The starting design is a nanobody aimed at an Hpt domain-containing protein from Planctomycetota. It sits against the target's helices, using its three binding loops (CDR1, CDR2 and CDR3) and part of its framework.

Target sequence: MIRLKNMDSVQPIYSQLACDPEIADIVDMFVSEIPGRVEKMLRQLNEKNWDELQRTAHQLKGSAGSYGFEPLSPSAHRVEQAIRNGEPEETIRQCVVELIDLCGQVRCGRPE

Starting nanobody: EVQLVESGGGLVQAGGSLRLSCVASGITLGDHLVAWYRQPPGNERDWVATIHLGQLYYADSVKGRFTVSRDNAKNTLYLQMNSLEPEDTATYYCWDVNSDIWGQGTLVTVSS

Backbone model:
């Protein structure tokens, strides 16, 4: 089923590994670090520090996949590619905002 | 014309509170990613807080003392600042990341 985002709701993204109690602490740590990663990307975007922003997106792509948050990886990849391809600043900004939107949907725990 | 206008700044004694407003015109903030920044005298702008949909992020230096909220009916973002300290003295700006628009700022001075 295709879910469409409405104006007043946020769809949670849970780790595909969340059911494993042995890694729950690692998943919780990843989720707890999201605010710092968001601030970092916003600073890099504002400063137009494209090399650092590309590196941050690359790291997030890898770590999201490793901790079972695969839906983040394509969005992080789009930020990397927009920078690598020399896309307009507005396009890079839109990719970053989209990535940050998905970061805001990341949750600890398991789907209901 | 598209603009953001901050207001609510002023002089307050340490321990006091202020509520800042950021009113948008020419654009609808709705689901935009919006951030508060501040620029202390003689320093660079520092990140304060970010709101995106229902997700709130705060700098460690203000966590627990500042609260961001949004009133979409008034197209306005708020920053409630409690337990103010002299180190909070700065010009406060709002930034709509989606449109890359900054306000002109509102000065907050916290006296000891």
């Amino acid at each position: 089923m295709i879910r469409l985002k409405n104006m007043d709701s946020v769809q949670p993204i849970y780790s595909q590994l969340a059911c494993d109690p042995e890694i729950a602490d690692i998943v919780d740590m990843f989720v707890s670090e999201i605010p710092g990663r968001v601030e970092k990307m916003l600073r890099q975007l504002n400063e137009k520090n494209w090399d650092e922003l590309q590196r941050t997106a690359h790291q997030l792509k890898g770590s999201a996949g490793s901790y079972g948050f695969e839906p983040l990886s394509p969005s992080a990849h789009r930020v990397e590619q927009a920078i690598r391809n020399g896309e307009p600043e507005e396009t890079i900004r839109q990719c970053v905002v989209e990535l940050i939107d998905l970061c805001g949907q990341v949750r600890c725990g398991r789907p209901e | 014309e598209v603009q953001l206008v901050e207001s609510g700044g002023g002089l307050v004694q340490a321990g006091g509170s202020l509520r800042l407003s950021c009113v948008a015109s020419g654009i609808t903030l709705g689901d935009h990613l919006v951030a508060w920044y501040r620029q202390p005298p003689g320093n660079e702008r520092d990140w304060v807080a970010t709101i995106h949909l229902g997700q709130l992020y705060y700098a460690d230096s203000v966590k627990g003392r500042f609260t961001v909220s949004r009133d979409n009916a008034k197209n306005t973002l708020y920053l409630q600042m409690n337990s103010l300290e002299p180190e909070d003295t700065a010009t406060y700006y709002c930034w709509d990341v989606n449109s890359d628009i900054w306000g002109q700022g509102t000065l907050v001075t916290v006296s000891s």

Residues are numbered sequentially along each chain, not by an antibody scheme. The nanobody's Leu33, Thr50, Tyr57 and Val97 cover a hydrophobic patch formed by the target's Pro35, Val38, Leu42 and Ile100, with its Trp47 and Trp95 alongside. Its His52 rests against target Asp101, and its Asp100 forms a salt bridge with target Arg93.

All structures and changes in binding described here are computed, not measured. Each trial mutates the nanobody and compares the result with the running best, initially the starting design.

## Trial 1: positions 97 and 100

Changing valine 97 to phenylalanine and aspartate 100 to glutamine is predicted to weaken binding greatly, and both mutations are dropped. These CDR3 residues had anchored the loop, Val97 against target Leu42 and Arg93, and Asp100 through its salt bridge. The variant has no reliable placement. Crowding by the aromatic ring and loss of the charge pair are both possible causes.

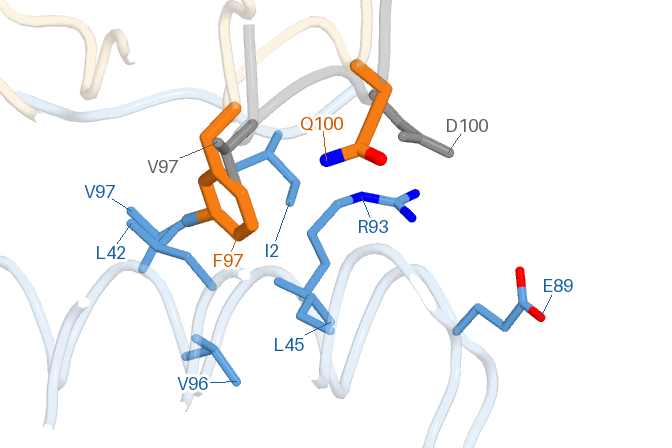
Nanobody valine 97 to phenylalanine and aspartate 100 to glutamine near target Leu42 and Arg93, with old side chains gray, new ones orange and target residues blue. Dashes in these pictures mark polar contacts in a single prediction; the text goes by what most predictions agree on, which may be fewer bonds.

## Trial 2: positions 54 and 55

With glycine 54 to alanine and glutamine 55 to threonine, the design ranks higher and becomes the running best. In CDR2, Ala54 grazes target Val10, where glycine had no lasting contact. Thr55 stays against target Gly104 but gives up glutamine's hydrogen bond to its backbone. The nanobody's Tyr57 takes over that bond, and its Asn98 backbone now bonds to target Arg93. The benefit may come from this resettling, though neither mutation can be credited alone.

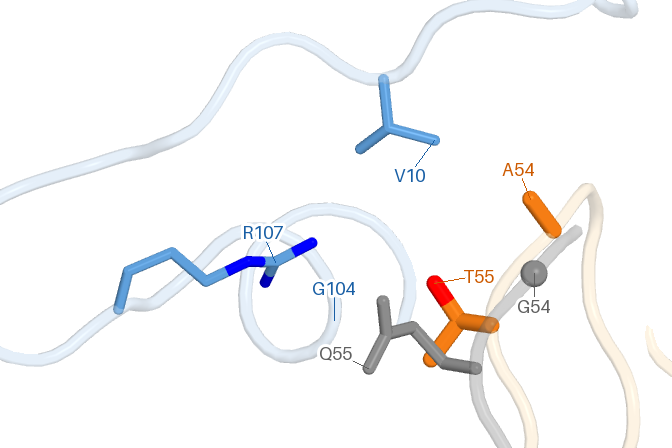
Glycine 54 to alanine and glutamine 55 to threonine, near target Val10 and Gly104.

## Trial 3: positions 33 and 57

Leucine 33 to serine, together with tyrosine 57 to alanine, makes the nanobody far less likely to bind, by the model. Leu33 in CDR1 had touched target Leu42, Val97 and Ile100, while Tyr57 covered target Pro35 and Val38. Shrinking both probably strips away too much nonpolar surface, and no dependable pose emerges. Neither is kept.

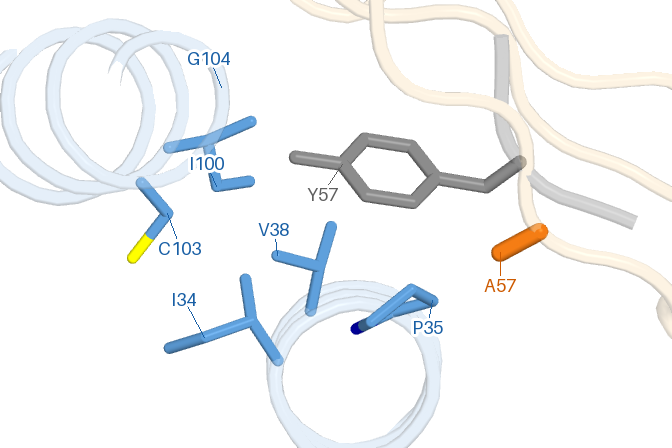
Tyrosine 57 to alanine, near target Pro35, Val38 and Gly104.

## Trial 4: positions 55 and 57

Mutating threonine 55 to asparagine and tyrosine 57 to isoleucine is predicted to improve binding, so both carry forward. The amide of Asn55 hydrogen-bonds to the side chain and backbone of target Asp101. Ile57 cannot make tyrosine's hydrogen bond, but nestles against target Pro35, Val38 and Gly104. The nanobody's Trp47 also reaches Pro35, while its Val97 and Asn98 lose touch with target Arg93. Matching an amide to an acid and a branched hydrocarbon to a nonpolar surface seems to outweigh those losses.

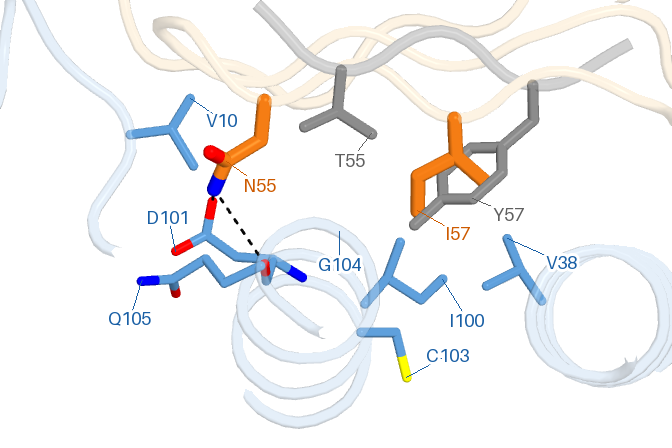
Threonine 55 to asparagine and tyrosine 57 to isoleucine, near target Val38, Asp101 and Gly104.

## Trial 5: positions 33 and 57

The pairing of leucine 33 to aspartate with isoleucine 57 to leucine ranks far lower and is discarded. The complex can no longer be modelled with confidence. Leu33 had lain against target Val97 and Ile100, where a carboxylate would lose water without finding a partner. That looks costlier than reshaping the hydrocarbon beside target Pro35 and Val38, but this trial cannot separate the two.

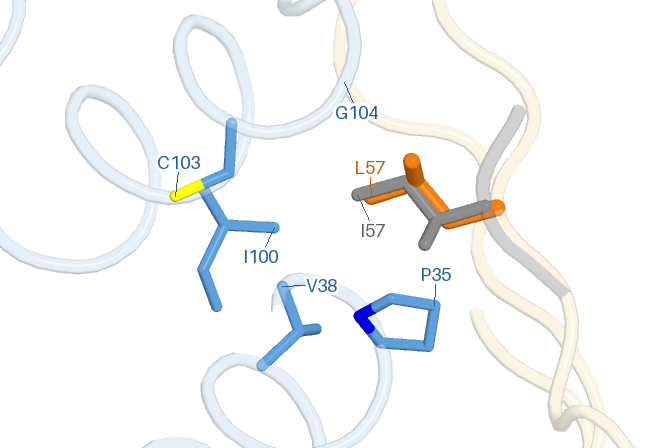
Isoleucine 57 to leucine, laid onto the earlier design's pose near target Pro35, Val38 and Gly104.

## Trial 6: position 58

Tyrosine 58 to histidine leaves predicted binding about the same, and tyrosine stays. Either ring only brushes target Pro35 from the edge of CDR2. Although the pose shifts, this peripheral side chain appears to contribute little.

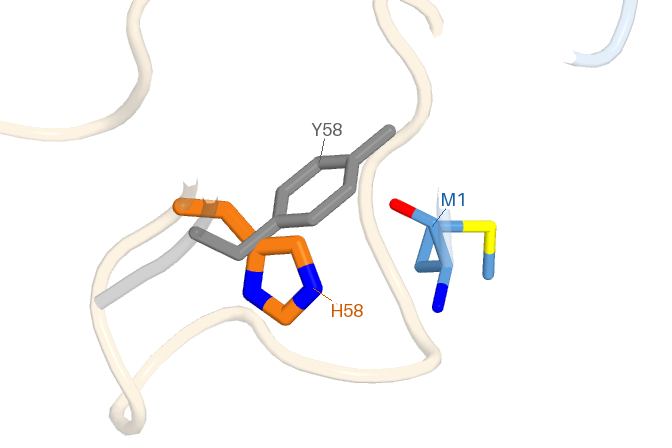
Tyrosine 58 to histidine, shown with target Met1.

## Trial 7: position 52

Histidine 52 to lysine is predicted to strengthen binding, giving a new running best. His52 had hydrogen-bonded to target Asp101. Lys52 forms a salt bridge with that residue and also lies against target Val97. Lysine probably suits the spot because its hydrocarbon stem can cover nonpolar surface while its positive tip meets the acid.

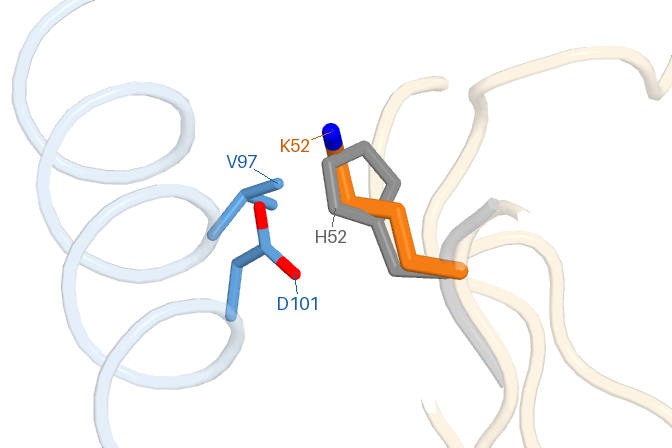
Histidine 52 to lysine, beside target Val97 and Asp101.

## Trial 8: positions 97 and 98

Combining valine 97 to phenylalanine with asparagine 98 to glycine is predicted to impair binding severely, and neither is retained. The nanobody's Val97 had fitted against target Leu42 and Val97, its backbone bonded to target Arg93, and Asn98 also touched the target's valine. Again no trustworthy pose is found. Both variants with Phe97 fare this way, suggesting limited room, though glycine could also loosen the loop.

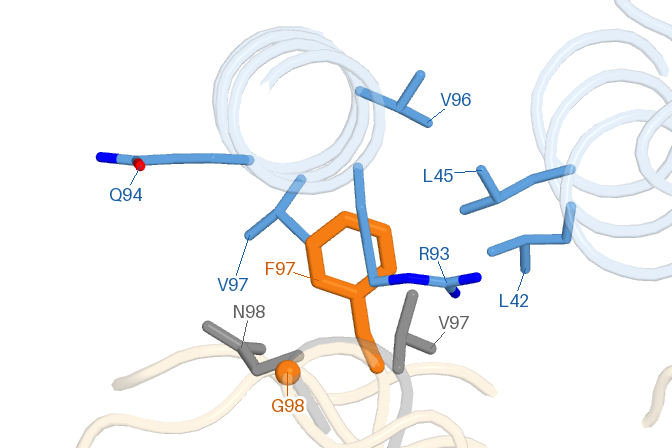
Valine 97 to phenylalanine and asparagine 98 to glycine, laid onto the earlier design's pose near target Leu42, Arg93 and Val97.

## Trial 9: positions 52 and 98

After lysine 52 to glutamate and asparagine 98 to tyrosine, the design ranks far lower, so the running best stands. Glu52 puts a negative charge beside target Asp101, replacing the salt bridge with likely repulsion, and loses contact with target Val97. Tyr98 leaves that valine for target Ile2 and Gln94, and its backbone bonds to target Arg93. The charge reversal is the more plausible cause, and the new contacts do not make up the loss.

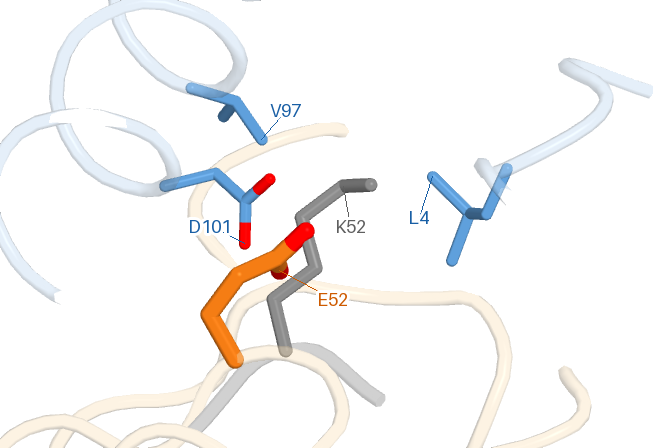
Lysine 52 to glutamate, near target Val97 and Asp101.

## Trial 10: position 33

On its own, leucine 33 to alanine is predicted to weaken binding, and leucine remains. Ala33 still touches target Val97 but falls short of target Ile100, and a new bond from the nanobody's Asn98 backbone to target Arg93 does not compensate. Together with the serine and aspartate variants, this suggests that the position needs hydrophobic bulk.

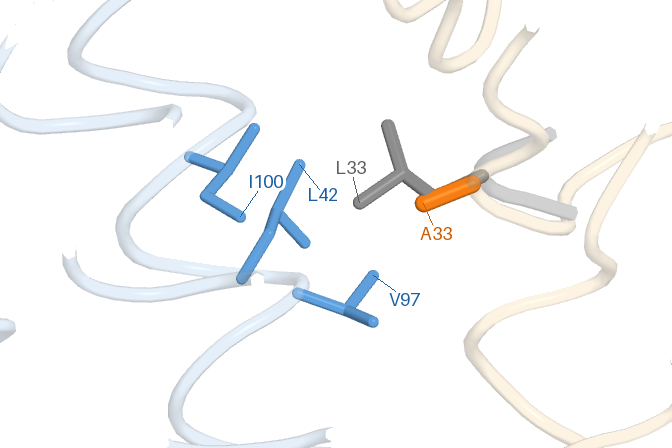
Leucine 33 to alanine, near target Leu42, Val97 and Ile100.

## Trial 11: positions 31 and 54

Aspartate 31 to glycine plus alanine 54 to glutamate ranks about level with the running best and is not adopted. Position 31 in CDR1 has no persistent target contact in either form. Position 54 trades Met7 for Val10 in the target's N-terminal loop, where the added charge finds no partner.

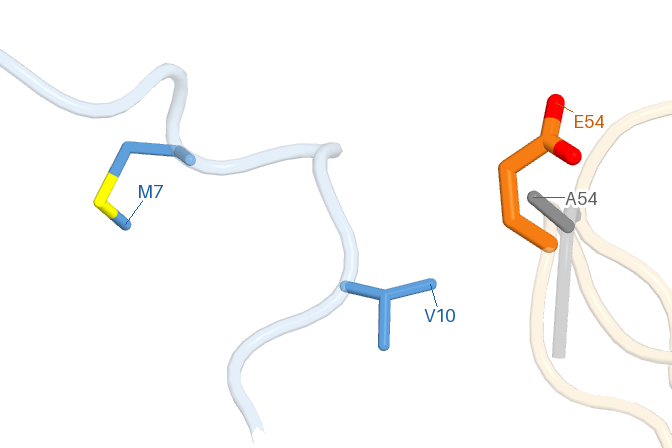
Alanine 54 to glutamate, near target Met7 and Val10.

## Trial 12: position 52

With lysine 52 to isoleucine, the nanobody is less likely to bind, by the model, and lysine is kept. Ile52 touches target Ile100 and Asp101, but loses both the salt bridge and the contact with target Val97. Nonpolar contact alone seems a poor substitute for pairing with the acid.

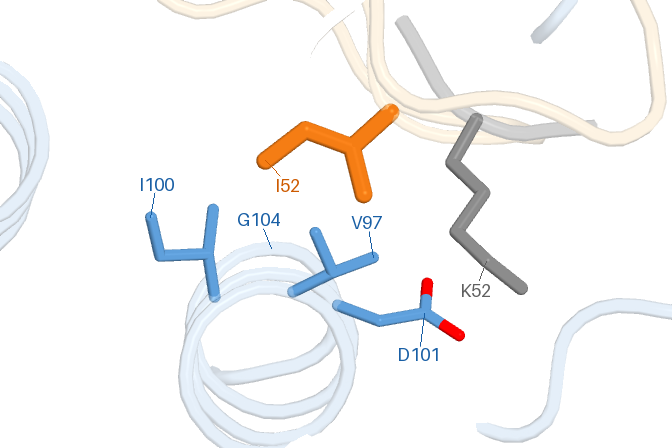
Lysine 52 to isoleucine, near target Val97, Ile100 and Asp101.

## Trial 13: positions 98 and 100

Changing asparagine 98 to histidine and aspartate 100 to tyrosine is predicted to impair binding greatly, and both are set aside. Asn98 had rested on target Val97, while Asp100 paired with target Arg93, close to the like-charged target Glu89. The variant's position on the target is uncertain. The larger rings may not fit here, but the effect of each is unknown.

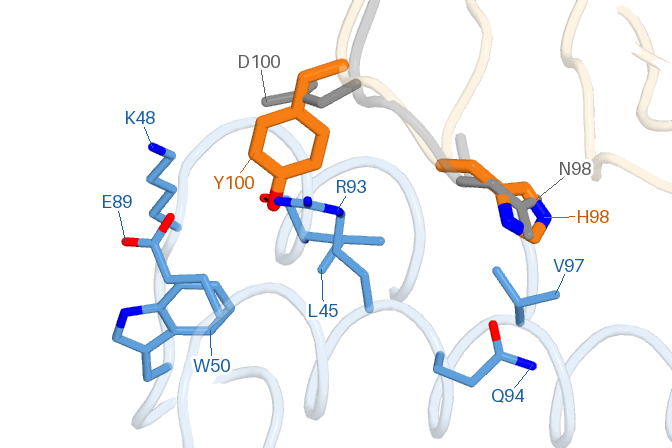
Asparagine 98 to histidine and aspartate 100 to tyrosine, near target Glu89, Arg93 and Val97.

## Trial 14: positions 54 and 95

Alanine 54 to serine with tryptophan 95 to tyrosine ranks lower and goes no further. Ser54 leaves target Met7 and only skims target Asn6, Ser9 and Val10. In CDR3, Trp95 had lain across target Leu42 and Asn46, whereas Tyr95 hydrogen-bonds to Asn46 and Arg93. The nanobody's Lys52 also slips off target Val97. The new polar bonds apparently do not repay the lost packing.

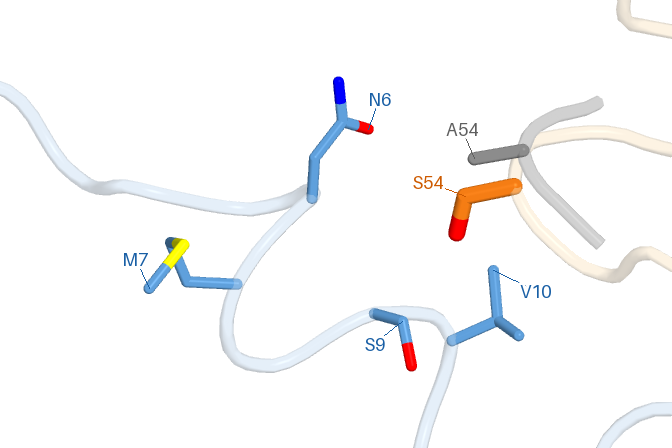
Alanine 54 to serine, near target Asn6, Met7, Ser9 and Val10.

## Trial 15: positions 57 and 98

Isoleucine 57 to leucine and asparagine 98 to serine together make little difference to predicted binding, and neither is carried forward. Leu57 keeps target Val38 and Gly104 while exchanging Pro35 for Ile34 and Cys103. The Ser98 backbone bonds to target Gln94, and nanobody positions 97 and 98 both leave target Val97. Since leucine is tolerated here, Asp33 becomes the likelier cause of the drop in trial 5.

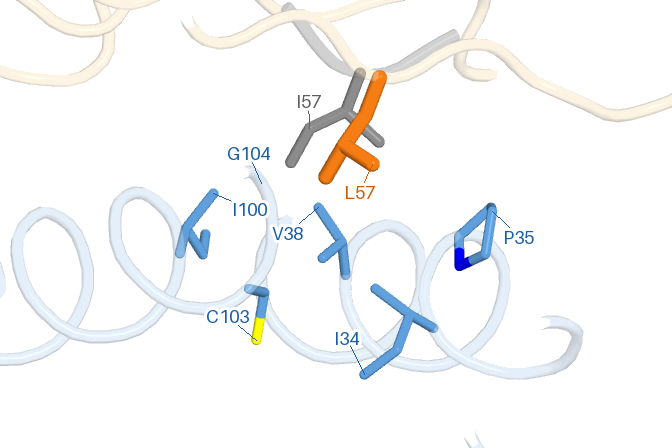
Isoleucine 57 to leucine, near target Ile34, Val38, Cys103 and Gly104.

## Trial 16: position 100

Aspartate 100 to asparagine leaves the ranking essentially unchanged, so aspartate stays. Asn100 still touches target Arg93, but has neither the salt bridge nor the like-charge encounter with target Glu89. The lost attraction and relieved repulsion may cancel. Losing this charge is therefore unlikely to explain trials 1 and 13 by itself.

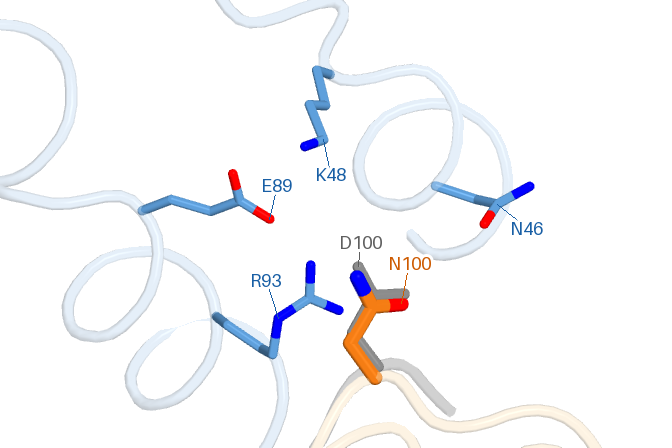
Aspartate 100 to asparagine, near target Glu89 and Arg93.

## Trial 17: positions 56 and 100

Leucine 56 to lysine, combined with aspartate 100 to asparagine, is predicted to strengthen binding, and both enter the running best. Asn100 behaves as before. As it made little difference alone, the gain points to Lys56 or to the combination. Yet neither leucine nor lysine at this CDR2 position touches the target consistently. The nanobody's Ala54 gains contact with target Ser9, but the contacts do not clearly explain the result.

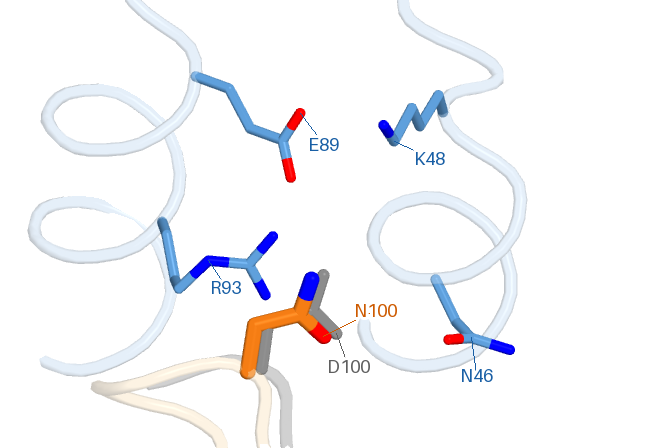
Aspartate 100 to asparagine, shown with target Asn46, Glu89 and Arg93.

## The final design

The design from trial 17 is the best overall, ranking far higher than the start, with a confidently predicted interface. It carries Lys52, Ala54, Asn55, Lys56, Ile57 and Asn100.

Final nanobody: EVQLVESGGGLVQAGGSLRLSCVASGITLGDHLVAWYRQPPGNERDWVATIKLANKIYADSVKGRFTVSRDNAKNTLYLQMNSLEPEDTATYYCWDVNSNIWGQGTLVTVSS

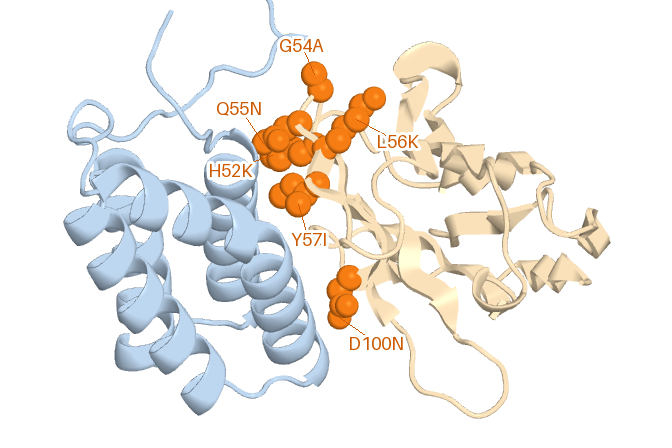
The whole final complex, with the target pale blue, the nanobody pale orange and the side chains that differ from the start as orange spheres.

## What this target wants

The predictions favor nonpolar cover for the target's helices. On the nanobody, that means leucine at 33 against target Val97 and Ile100, and isoleucine or perhaps leucine at 57 against target Val38 and Gly104. Compact valine at 97 and broad tryptophan at 95 meet target Leu42. Framework Trp47, never varied, spans target Pro35, Val38, Glu39 and Leu42.

At target Asp101, they favor a positive lysine at nanobody position 52, with a hydrogen-bonding asparagine at 55. Target Arg93 does not appear to need an acidic partner, since asparagine serves at nanobody position 100. Lysine at 56 accompanies a predicted gain for unclear reasons.

The predictions argue against shrinking nanobody position 33 or making it polar, and against an acidic or purely hydrophobic residue at 52. They also discourage larger rings at 97, 98 and 100, although these were only tried alongside other mutations.